# Fitting a helical minibinder to a plant glycerol-1-phosphatase

The starting design is a 90-residue minibinder with three helices, set against glycerol-1-phosphatase from flowering plants (Mesangiospermae). Every structure and binding outcome described here comes from computational prediction rather than measurement.

Target sequence: MFQALPWLSGAPVGWTGTPHTSRPTFPRRNSPQISLSRPPMASSVEAAATARAPRATISHVIFDMDGLLLDTEGFYTKVQEKILARYGKVFDWSLKAKMMGKKATESARIFVDECGLTGLLTPEQFLEERESMLQELFPSCTVLPGVLRLIHHLHANGIPICVATGSHKRHFALKTQNHQEMFALMHHIVMGDDPEVKAGKPSPDIFLAAMRRFEGNVEPSKCLVFEDAPSGVGAAKNAGMYAVMVPDPRLDVSYQKEANQVLSSLLDFKPAEWGLPPFKEE

Starting binder sequence: SEELLSDEELQAMIEQLDAMRPELQERMAAGDADLYESPEFDEFIDLLAEYFKQAELLGKQNTEAYKSFEAFFEAMRRDYEALGFGEDGQ

Backbone model:
């Protein structure tokens, strides 16, 4: 009997607005885990032959969340645009670039200084208001096309599925509060503040932690990762897993080359290509 | 600069940015953990911010160069946020 317990957090409890984990975790330097997940498509003749064969035989599925399951893209941008709109200002590309990659306090100071808001809004007030607005906005996110169909299909066919998300616990709870039935189908959830996750994507840590929490001895080459971001595809590669990328259509094709398969939507996903039970549509 | 660049000066910025981009793309693809704290990233992003300012003042928002840099910035931002930095209030 399959004994995977559904992930169920019984206590939706206030984290009281504690900031992100103790320090930013940039992706670690590329430690090329063996690329054993490379599809066997080496020549034009073999490529033609493998167009009808499965790319691999997958036993376990790992989903990213933000931008893959849930449409959470651009919420920080939306909030910052709304804050500036109160002052008749525009969140332009120059300001976006200046803030890029900065820690929260430095980013907030840049925001206030560059927009001439000194005396009207402090960096601390900006950060506080941004978080308050994000807490109201996160619950409004929607499930992306094809996601529910795929998750229900995999679960109904006994394929173990889980989530590996960079979101920390408090933001995860907000983003998922209106989608609990879907997330209850997951065997488990690994979040960005999980103690076993030492470094963020493209470090393989989060996907390896997710894999290890399934029962049995799961091999990375039997895992399929769904991702929308280059760093997440890199993390899957570094873990020795296969990756299906569903990128934002604005992402240049050059950033998609590490993925084993690229789709414009999960509506186009064909489980049989990966040795998974096919959808019933005939 | 507060003063408008000439078209030649703007083109020189484009060429400088284009020369810097491949290293950043390679480090993104390789999962370089230090990329967004590197002096190479800082230099690029500072120049890119000035490029966007000048291009907008000169009315060059519809050029292929501008659109290409918008797309590259968005790729970096999505990657940066996927690392969890957006989760702590950025």
């Amino acid at each position: 009997m399959f004994q995977a317990l559904p992930w169920l957090s019984g206590a939706p409890v206030g984290w009281t607005g504690t900031p992100h984990t103790s320090r930013p975790t940039f992706p670690r330097r590329n430690s090329p885990q063996i690329s054993l997940s490379r599809p066997p498509m080496a020549s034009s003749v073999e490529a033609a032959a493998t167009a009808r064969a499965p790319r691999a035989t997958i036993s376990h599925v790992i989903f990213d969340m933000d931008g893959l399951l849930l449409d959470t893209e651009g919420f920080y941008t939306k909030v910052q645009e709304k804050i500036l709109a109160r002052y008749g200002k525009v969140f332009d590309w120059s300001l976006k670039a200046k803030m890029m990659g900065k820690k929260a306090t430095e980013s907030a100071r840049i925001f206030v200084d560059e927009c001439g808001l000194t005396g009207l809004l402090t960096p601390e007030q900006f950060l506080e208001e941004r978080e308050s607005m994000l807490q109201e906005l996160f619950p409004s996110c929607t499930v992306l096309p094809g996601v529910l169909r795929l998750i229900h299909h995999l679960h109904a066919n006994g394929i173990p599925i889980c989530v590996a998300t960079g979101s920390h616990k408090r933001h995860f709870a907000l983003k998922t509060q209106n989608h609990q039935e879907m997330f209850a189908l997951m065997h488990h959830i690994v979040m960005g503040d999980d103690p076993e996750v030492k470094a963020g994507k493209p470090s393989p840590d989060i996907f390896l932690a997710a894999m290890r929490r399934f029962e049995g001895n799961v091999e990375p080459s039997k895992c399929l990762v769904f991702e929308d971001a280059p760093s997440g595809v890199g993390a899957a590669k570094n873990a020795g897993m296969y990756a299906v990328m569903v990128p934002d259509p604005r992402l240049d094709v050059s950033y998609q080359k590490e993925a084993n398969q690229v789709l414009s939507s999960l509506l186009d996903f064909k489980p049989a290509e990966w040795g998974l039970p096919p959808f019933k549509e005939e | 600069s507060e003063e408008l660049l000439s078209d030649e000066e703007l083109q020189a910025m484009i060429e400088q940015l284009d020369a810097m981009r491949p290293e950043l793309q390679e480090r993104m693809a390789a999962g370089d953990a230090d990329l967004y704290e590197s002096p190479e990233f800082d230099e690029f992003i500072d120049l890119l911010a000035e490029y966007f300012k000048q291009a907008e003042l000169l009315g060059k928002q519809n050029t292929e160069a501008y659109k290409s840099f918008e797309a590259f910035f968005e790729a970096m931002r999505r990657d940066y946020e996927a690392l969890g930095f957006g989760e702590d209030g950025q």

The binder's second and third helices lie across a stretch of the target that presents Trp93, Ala97 and Met100. Arginines on the third helix pair with the target's Glu73 and Asp248, while the first helix reaches the target's Tyr255. Each design below makes one mutation in the binder and is compared with the current lead, initially the starting design.

## Tyr80 to Phe

For the Tyr80 to Phe variant, we would expect weaker binding than the starting design's. Tyr80, on the third helix, rests against the target's loop residues Met100 and Gly101. Phenylalanine keeps the ring and drops the hydroxyl, and the design has no reliable pose. The hydroxyl may suit the polar backbone of this loop, although it forms no hydrogen bond to the target in the starting design.

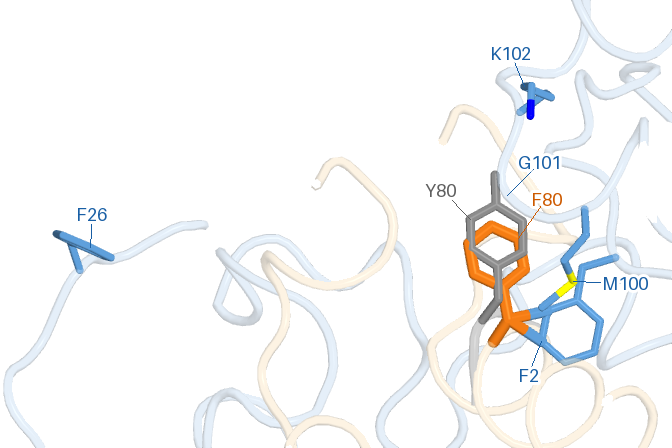
Tyr80 to Phe near the target's Met100, Gly101 and Lys102, with the old side chain gray, the new one orange and target residues blue. Each close-up shows one of several predicted models, with close polar atoms joined by dashes; some don't hold up in repeat predictions, and the text doesn't count them.

## Ala49 to Arg

Bottom line on Ala49 to Arg: poorer predicted binding. Ala49, on the second helix, nestles against the target's Ala97 and Lys98, and its backbone hydrogen-bonds to Ser94. With arginine, the binder's placement becomes uncertain. A long, positive side chain probably fits badly in a tight space beside a lysine.

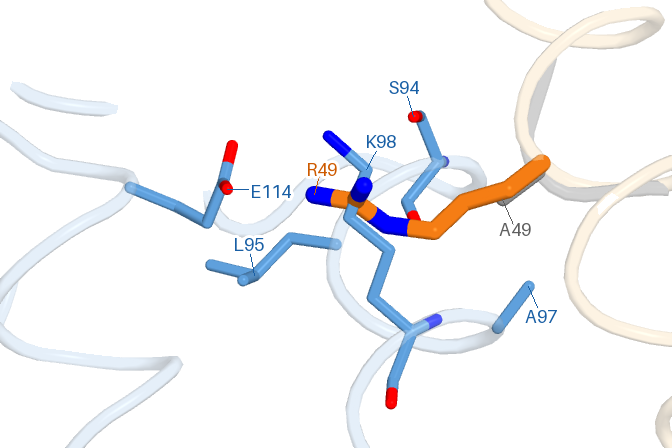
Ala49 to Arg, overlaid on the earlier pose, with the target's Ser94, Ala97 and Lys98.

## Asp42 to Lys

Predicted binding to the target under Asp42 to Lys is improved, and this design becomes the current lead. The mutation reverses a charge on the second helix, and the binder shifts position. Neither side chain touches the target consistently, so direct contacts do not explain the gain.

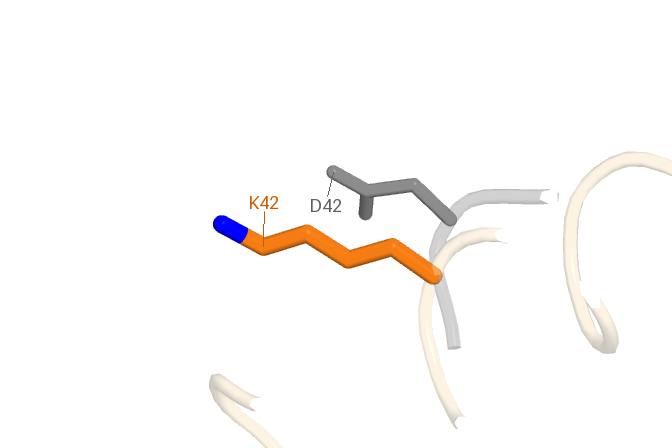
Asp42 to Lys, with no target residue close enough to be drawn.

## Gln25 to Met

Gln25 to Met is predicted to strongly disfavor complex formation. In the current lead, this first-helix glutamine lies against the target's Tyr255, to which it also hydrogen-bonded in the starting design. Methionine offers similar length without the amide and yields no dependable pose, suggesting that the polar tip matters.

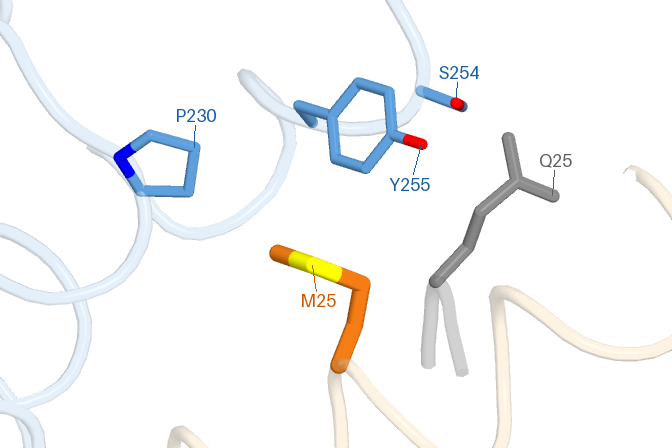
Gln25 to Met beside the target's Pro230, Ser254 and Tyr255.

## Arg78 to Lys

With Arg78 to Lys, the binder is expected to hold the target less firmly. From the third helix, Arg78 forms salt bridges with the target's Glu73, Asp228 and Asp248, despite the nearby positive charge of Arg250. Lysine preserves the charge, but the binder finds no clear placement. Arginine's broad guanidinium group can probably span these carboxylates as a single amine cannot.

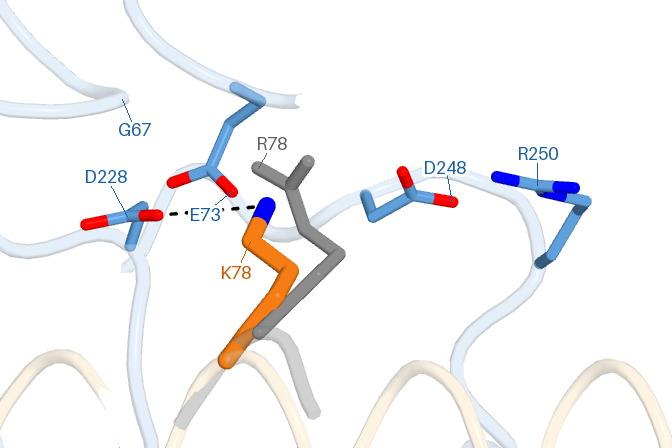
Arg78 to Lys among the target's Glu73, Asp228, Asp248 and Arg250.

## Leu83 to Phe

Following Leu83 to Phe, the modelled complex is much less stable. Leu83, near the end of the third helix, touches the target's Lys201 and Ser231. The phenylalanine design lacks a trustworthy pose, plausibly because the rigid ring needs more room than this spot offers.

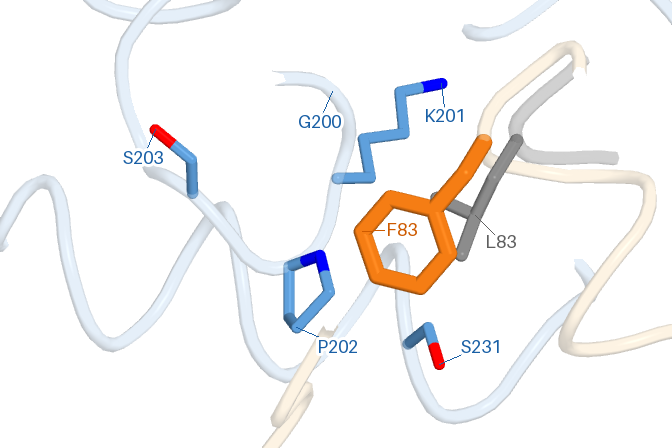
Leu83 to Phe, overlaid on the earlier pose, near the target's Lys201, Pro202 and Ser231.

## Leu83 to Ala

For the Leu83 to Ala variant, we would expect stronger binding than the current lead's, and the mutation is carried forward. Leucine's packing against the target's Lys201 and Ser231 gives way to a hydrogen bond between the backbones of Ala83 and Lys201. The binder's Arg77 also regains contact with the target's Met100, and the backbone of its Asp79 bonds to Ser231. A small side chain seems to let the main chains approach each other, which would also account for the phenylalanine result.

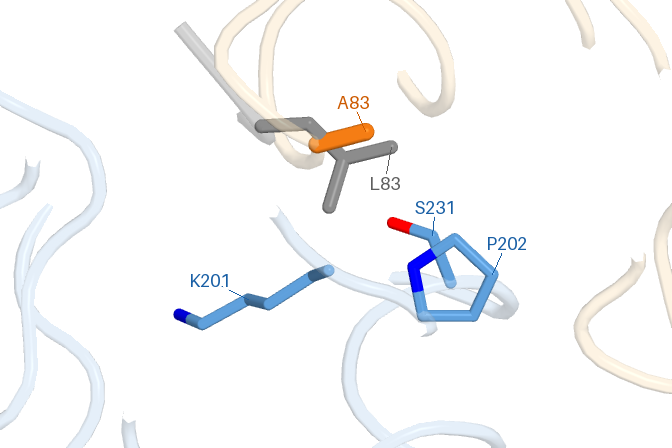
Leu83 to Ala with the target's Lys201, Pro202 and Ser231.

## Gly31 to Val

Bottom line on Gly31 to Val: poorer binding is predicted. This loop glycine only grazes the target's Pro202, Gly234 and Asn238. Valine presses against Pro202, Pro230, Ser231 and Gly234, and as the binder moves, its Tyr80 gains a hydrogen bond to the backbone of the target's Gly101. However, the binder's Met28 leaves Pro230, its Tyr36 leaves Met100, and its Asp79 loses the backbone bond to Ser231. The added packing appears to cost more elsewhere than it gains locally.

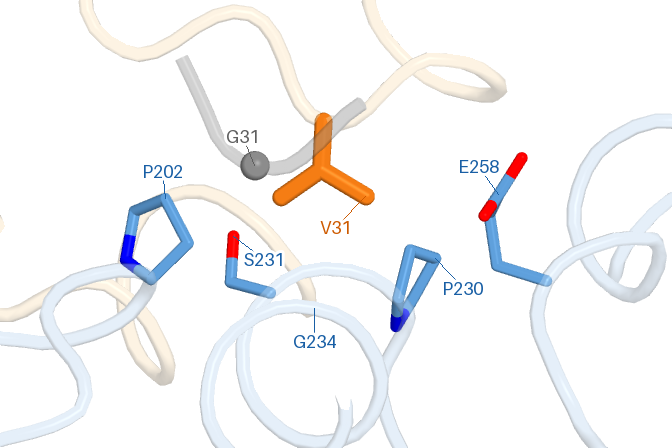
Gly31 to Val against the target's Pro202, Pro230, Ser231 and Gly234.

## Phe85 to Leu

Computed binding to the target under Phe85 to Leu is improved, making this design the current lead. Position 85 lies in the tail after the third helix, where neither residue keeps a lasting contact with the target. The pose changes, and the binder's Asp79 gives up its backbone hydrogen bond to the target's Ser231. These contacts leave the improvement unexplained.

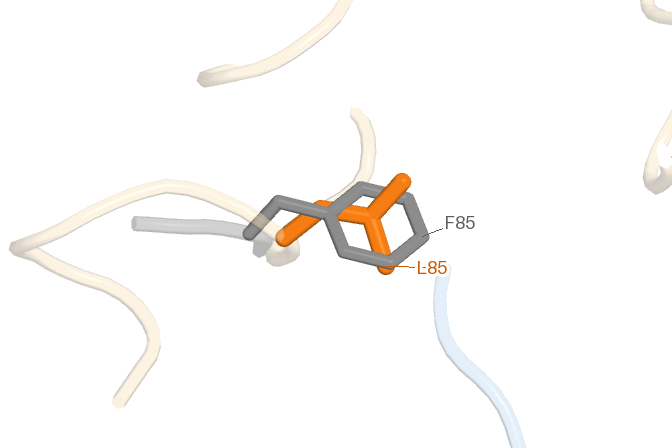
Phe85 to Leu, with no target residue within drawing range.

## Phe41 to Tyr

Phe41 to Tyr is expected to weigh heavily against complex formation. Phe41, on the second helix, lies against the target's Met100. Tyrosine keeps that contact and adds a hydrogen bond to the Met100 backbone, but the binder moves and its Ala49 loses touch with the target's Ala97. Satisfying the hydroxyl may pull the helix out of its snug fit.

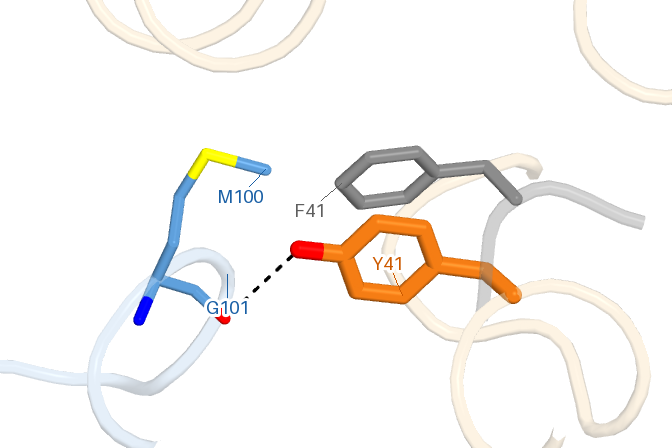
Phe41 to Tyr beside the target's Met100 and Gly101.

## Asp46 to Asn

With Asp46 to Asn, the binder is predicted to hold the target far less firmly. Asp46, also on the second helix, merely brushes the target's Lys102. Its neutral counterpart leaves the pose unresolved. Lost attraction to the lysine is a possible cause, but so light a contact hardly explains so large an effect.

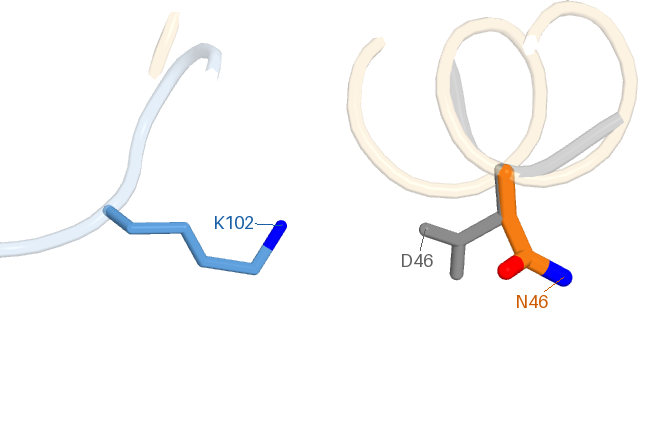
Asp46 to Asn, overlaid on the earlier pose, near the target's Lys102.

## Gln25 to Tyr

Following Gln25 to Tyr, the predicted complex is far less stable. In the current lead, Gln25 both touches and hydrogen-bonds to the target's Tyr255. Tyrosine retains the touch but loses the bond, and the binder is displaced. Together with the methionine result, this suggests that the site needs the amide more than it needs nonpolar surface.

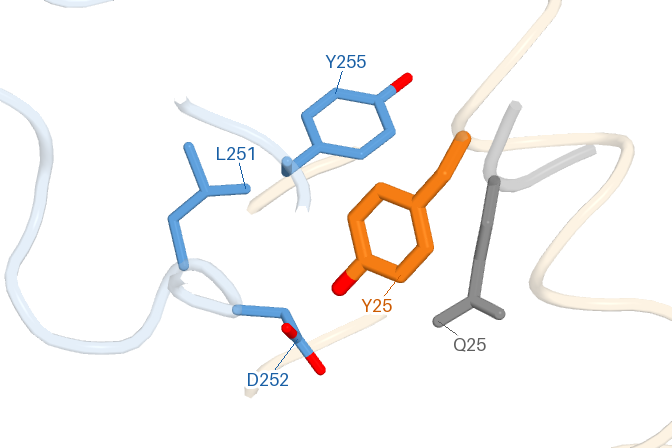
Gln25 to Tyr with the target's Leu251, Asp252 and Tyr255.

## Asp79 to His

For the Asp79 to His variant, we would expect much weaker binding than the current lead's. Asp79, on the third helix, sits against the target's Pro230 and Ser231 and hydrogen-bonds to both the backbone and side chain of the serine. Histidine only skims Pro230, and the pose changes. A compact carboxylate probably suits these hydrogen-bond donors better than a bulkier ring does. The move also separates the like charges of the binder's Glu74 and the target's Glu73, which evidently does not compensate.

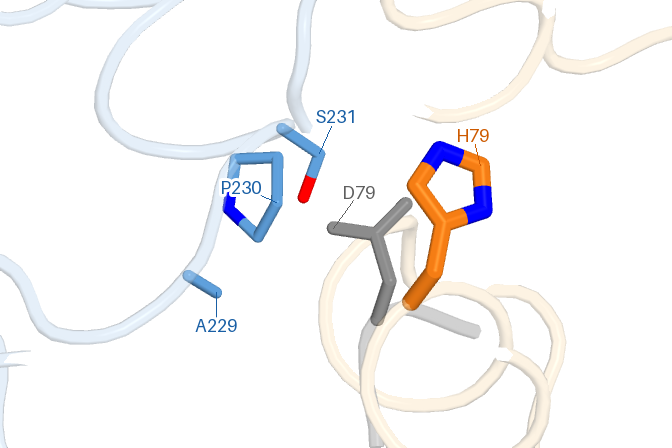
Asp79 to His near the target's Ala229, Pro230 and Ser231.

## Phe52 to Ile

Bottom line on Phe52 to Ile: far poorer predicted binding. From the second helix, Phe52 covers the target's Trp93, Ser94 and Ala97. Isoleucine reaches Trp93 and Ser94 but misses Ala97. As the binder shifts, its Ile45 also leaves Ala97, its Tyr36 leaves Met100, and its Ala33 leaves Pro202. The broad ring seems to seat the helix in a way that a shorter, branched side chain cannot.

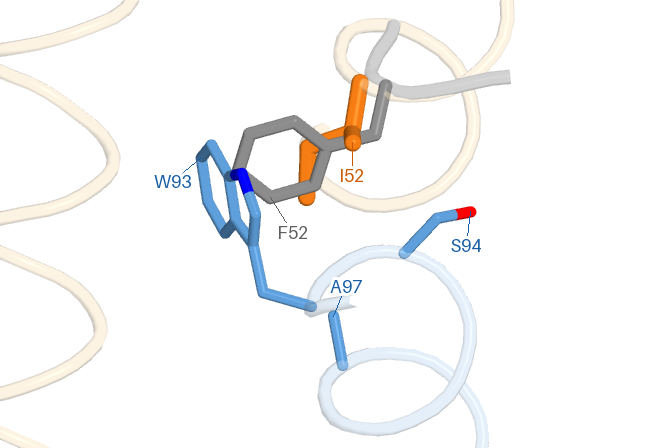
Phe52 to Ile against the target's Trp93, Ser94 and Ala97.

## Tyr66 to Phe

Binding to the target under Tyr66 to Phe is predicted to improve, and this design takes over as the current lead. Both rings lie against the target's Trp93 from the third helix, so the contacts offer no clear reason. The tyrosine hydroxyl has no hydrogen-bond partner on the target, and removing it may lower the cost of burying the ring.

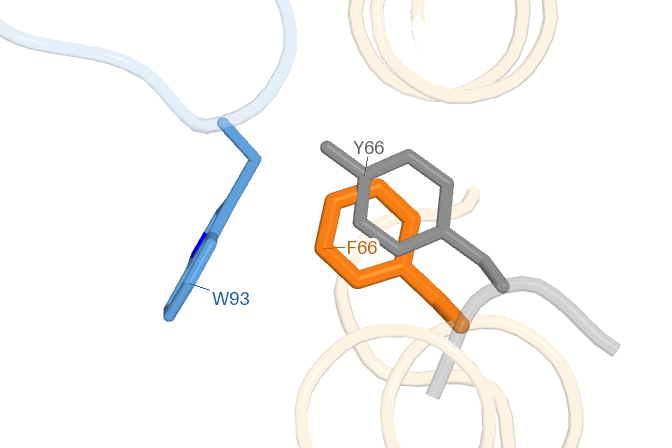
Tyr66 to Phe beside the target's Trp93.

## Ala49 to Ser

Ala49 to Ser is predicted to leave complex formation essentially unaffected, so alanine stays. Serine keeps alanine's backbone bond to the target's Ser94 and its packing against Ala97 and Lys98, and adds hydrogen bonds to the backbone and side chain of Ser94. These may only repay the cost of taking the hydroxyl out of water. Set beside the arginine result, small size appears to be the main requirement.

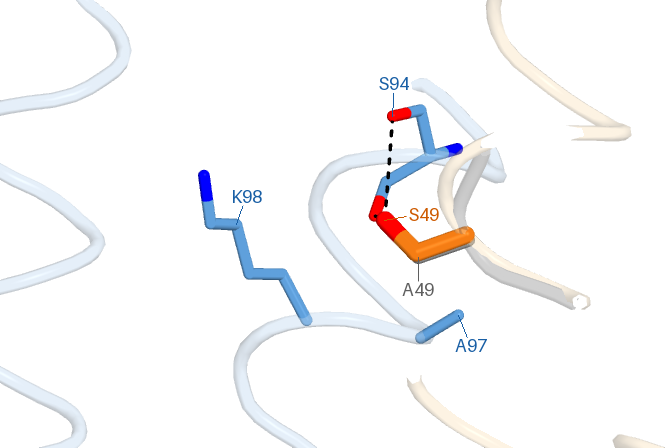
Ala49 to Ser with the target's Ser94, Ala97 and Lys98.

## The resulting design

The best design combines Asp42 to Lys, Leu83 to Ala, Phe85 to Leu and Tyr66 to Phe. Its interface is confidently modelled, and it is predicted to bind far better than the starting design.

Final binder sequence: SEELLSDEELQAMIEQLDAMRPELQERMAAGDADLYESPEFKEFIDLLAEYFKQAELLGKQNTEAFKSFEAFFEAMRRDYEAAGLGEDGQ

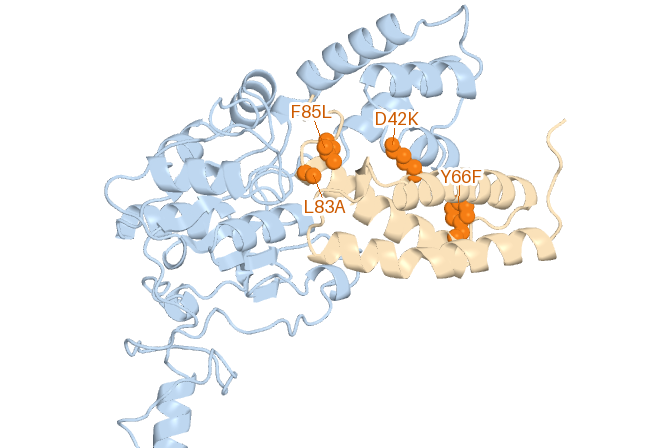
The final complex, with the target pale blue, the binder pale orange and the side chains that differ from the start as orange spheres.

## What this target wants from a binder

The predictions favor an aromatic cover over the target's Trp93, Ala97 and Met100: phenylalanine at binder positions 41, 52 and 66, and tyrosine at 80. The binder's Ile45 and Phe73 share this surface but were not varied. Hydroxyls must be judged site by site, since one is preferred at 80 and disfavored at 41 and 66.

Around that core, the predictions favor specific polar groups on the binder: Gln25 for the target's Tyr255, Arg78 for the acidic patch around Glu73 and Asp248, and Asp79 for Ser231. Close approaches call for small residues, with glycine at binder position 31, alanine or serine at 49, and alanine at 83. Lys42, Asp46 and Leu85 are also preferred in the binder, for reasons the contacts leave open.

The changes to avoid are bulk at those close approaches, loss of the ring at 52, and seemingly conservative swaps such as Arg78 to Lys or Asp46 to Asn. In these models, a new hydrogen bond or extra packing is a poor trade when it unseats the binder elsewhere.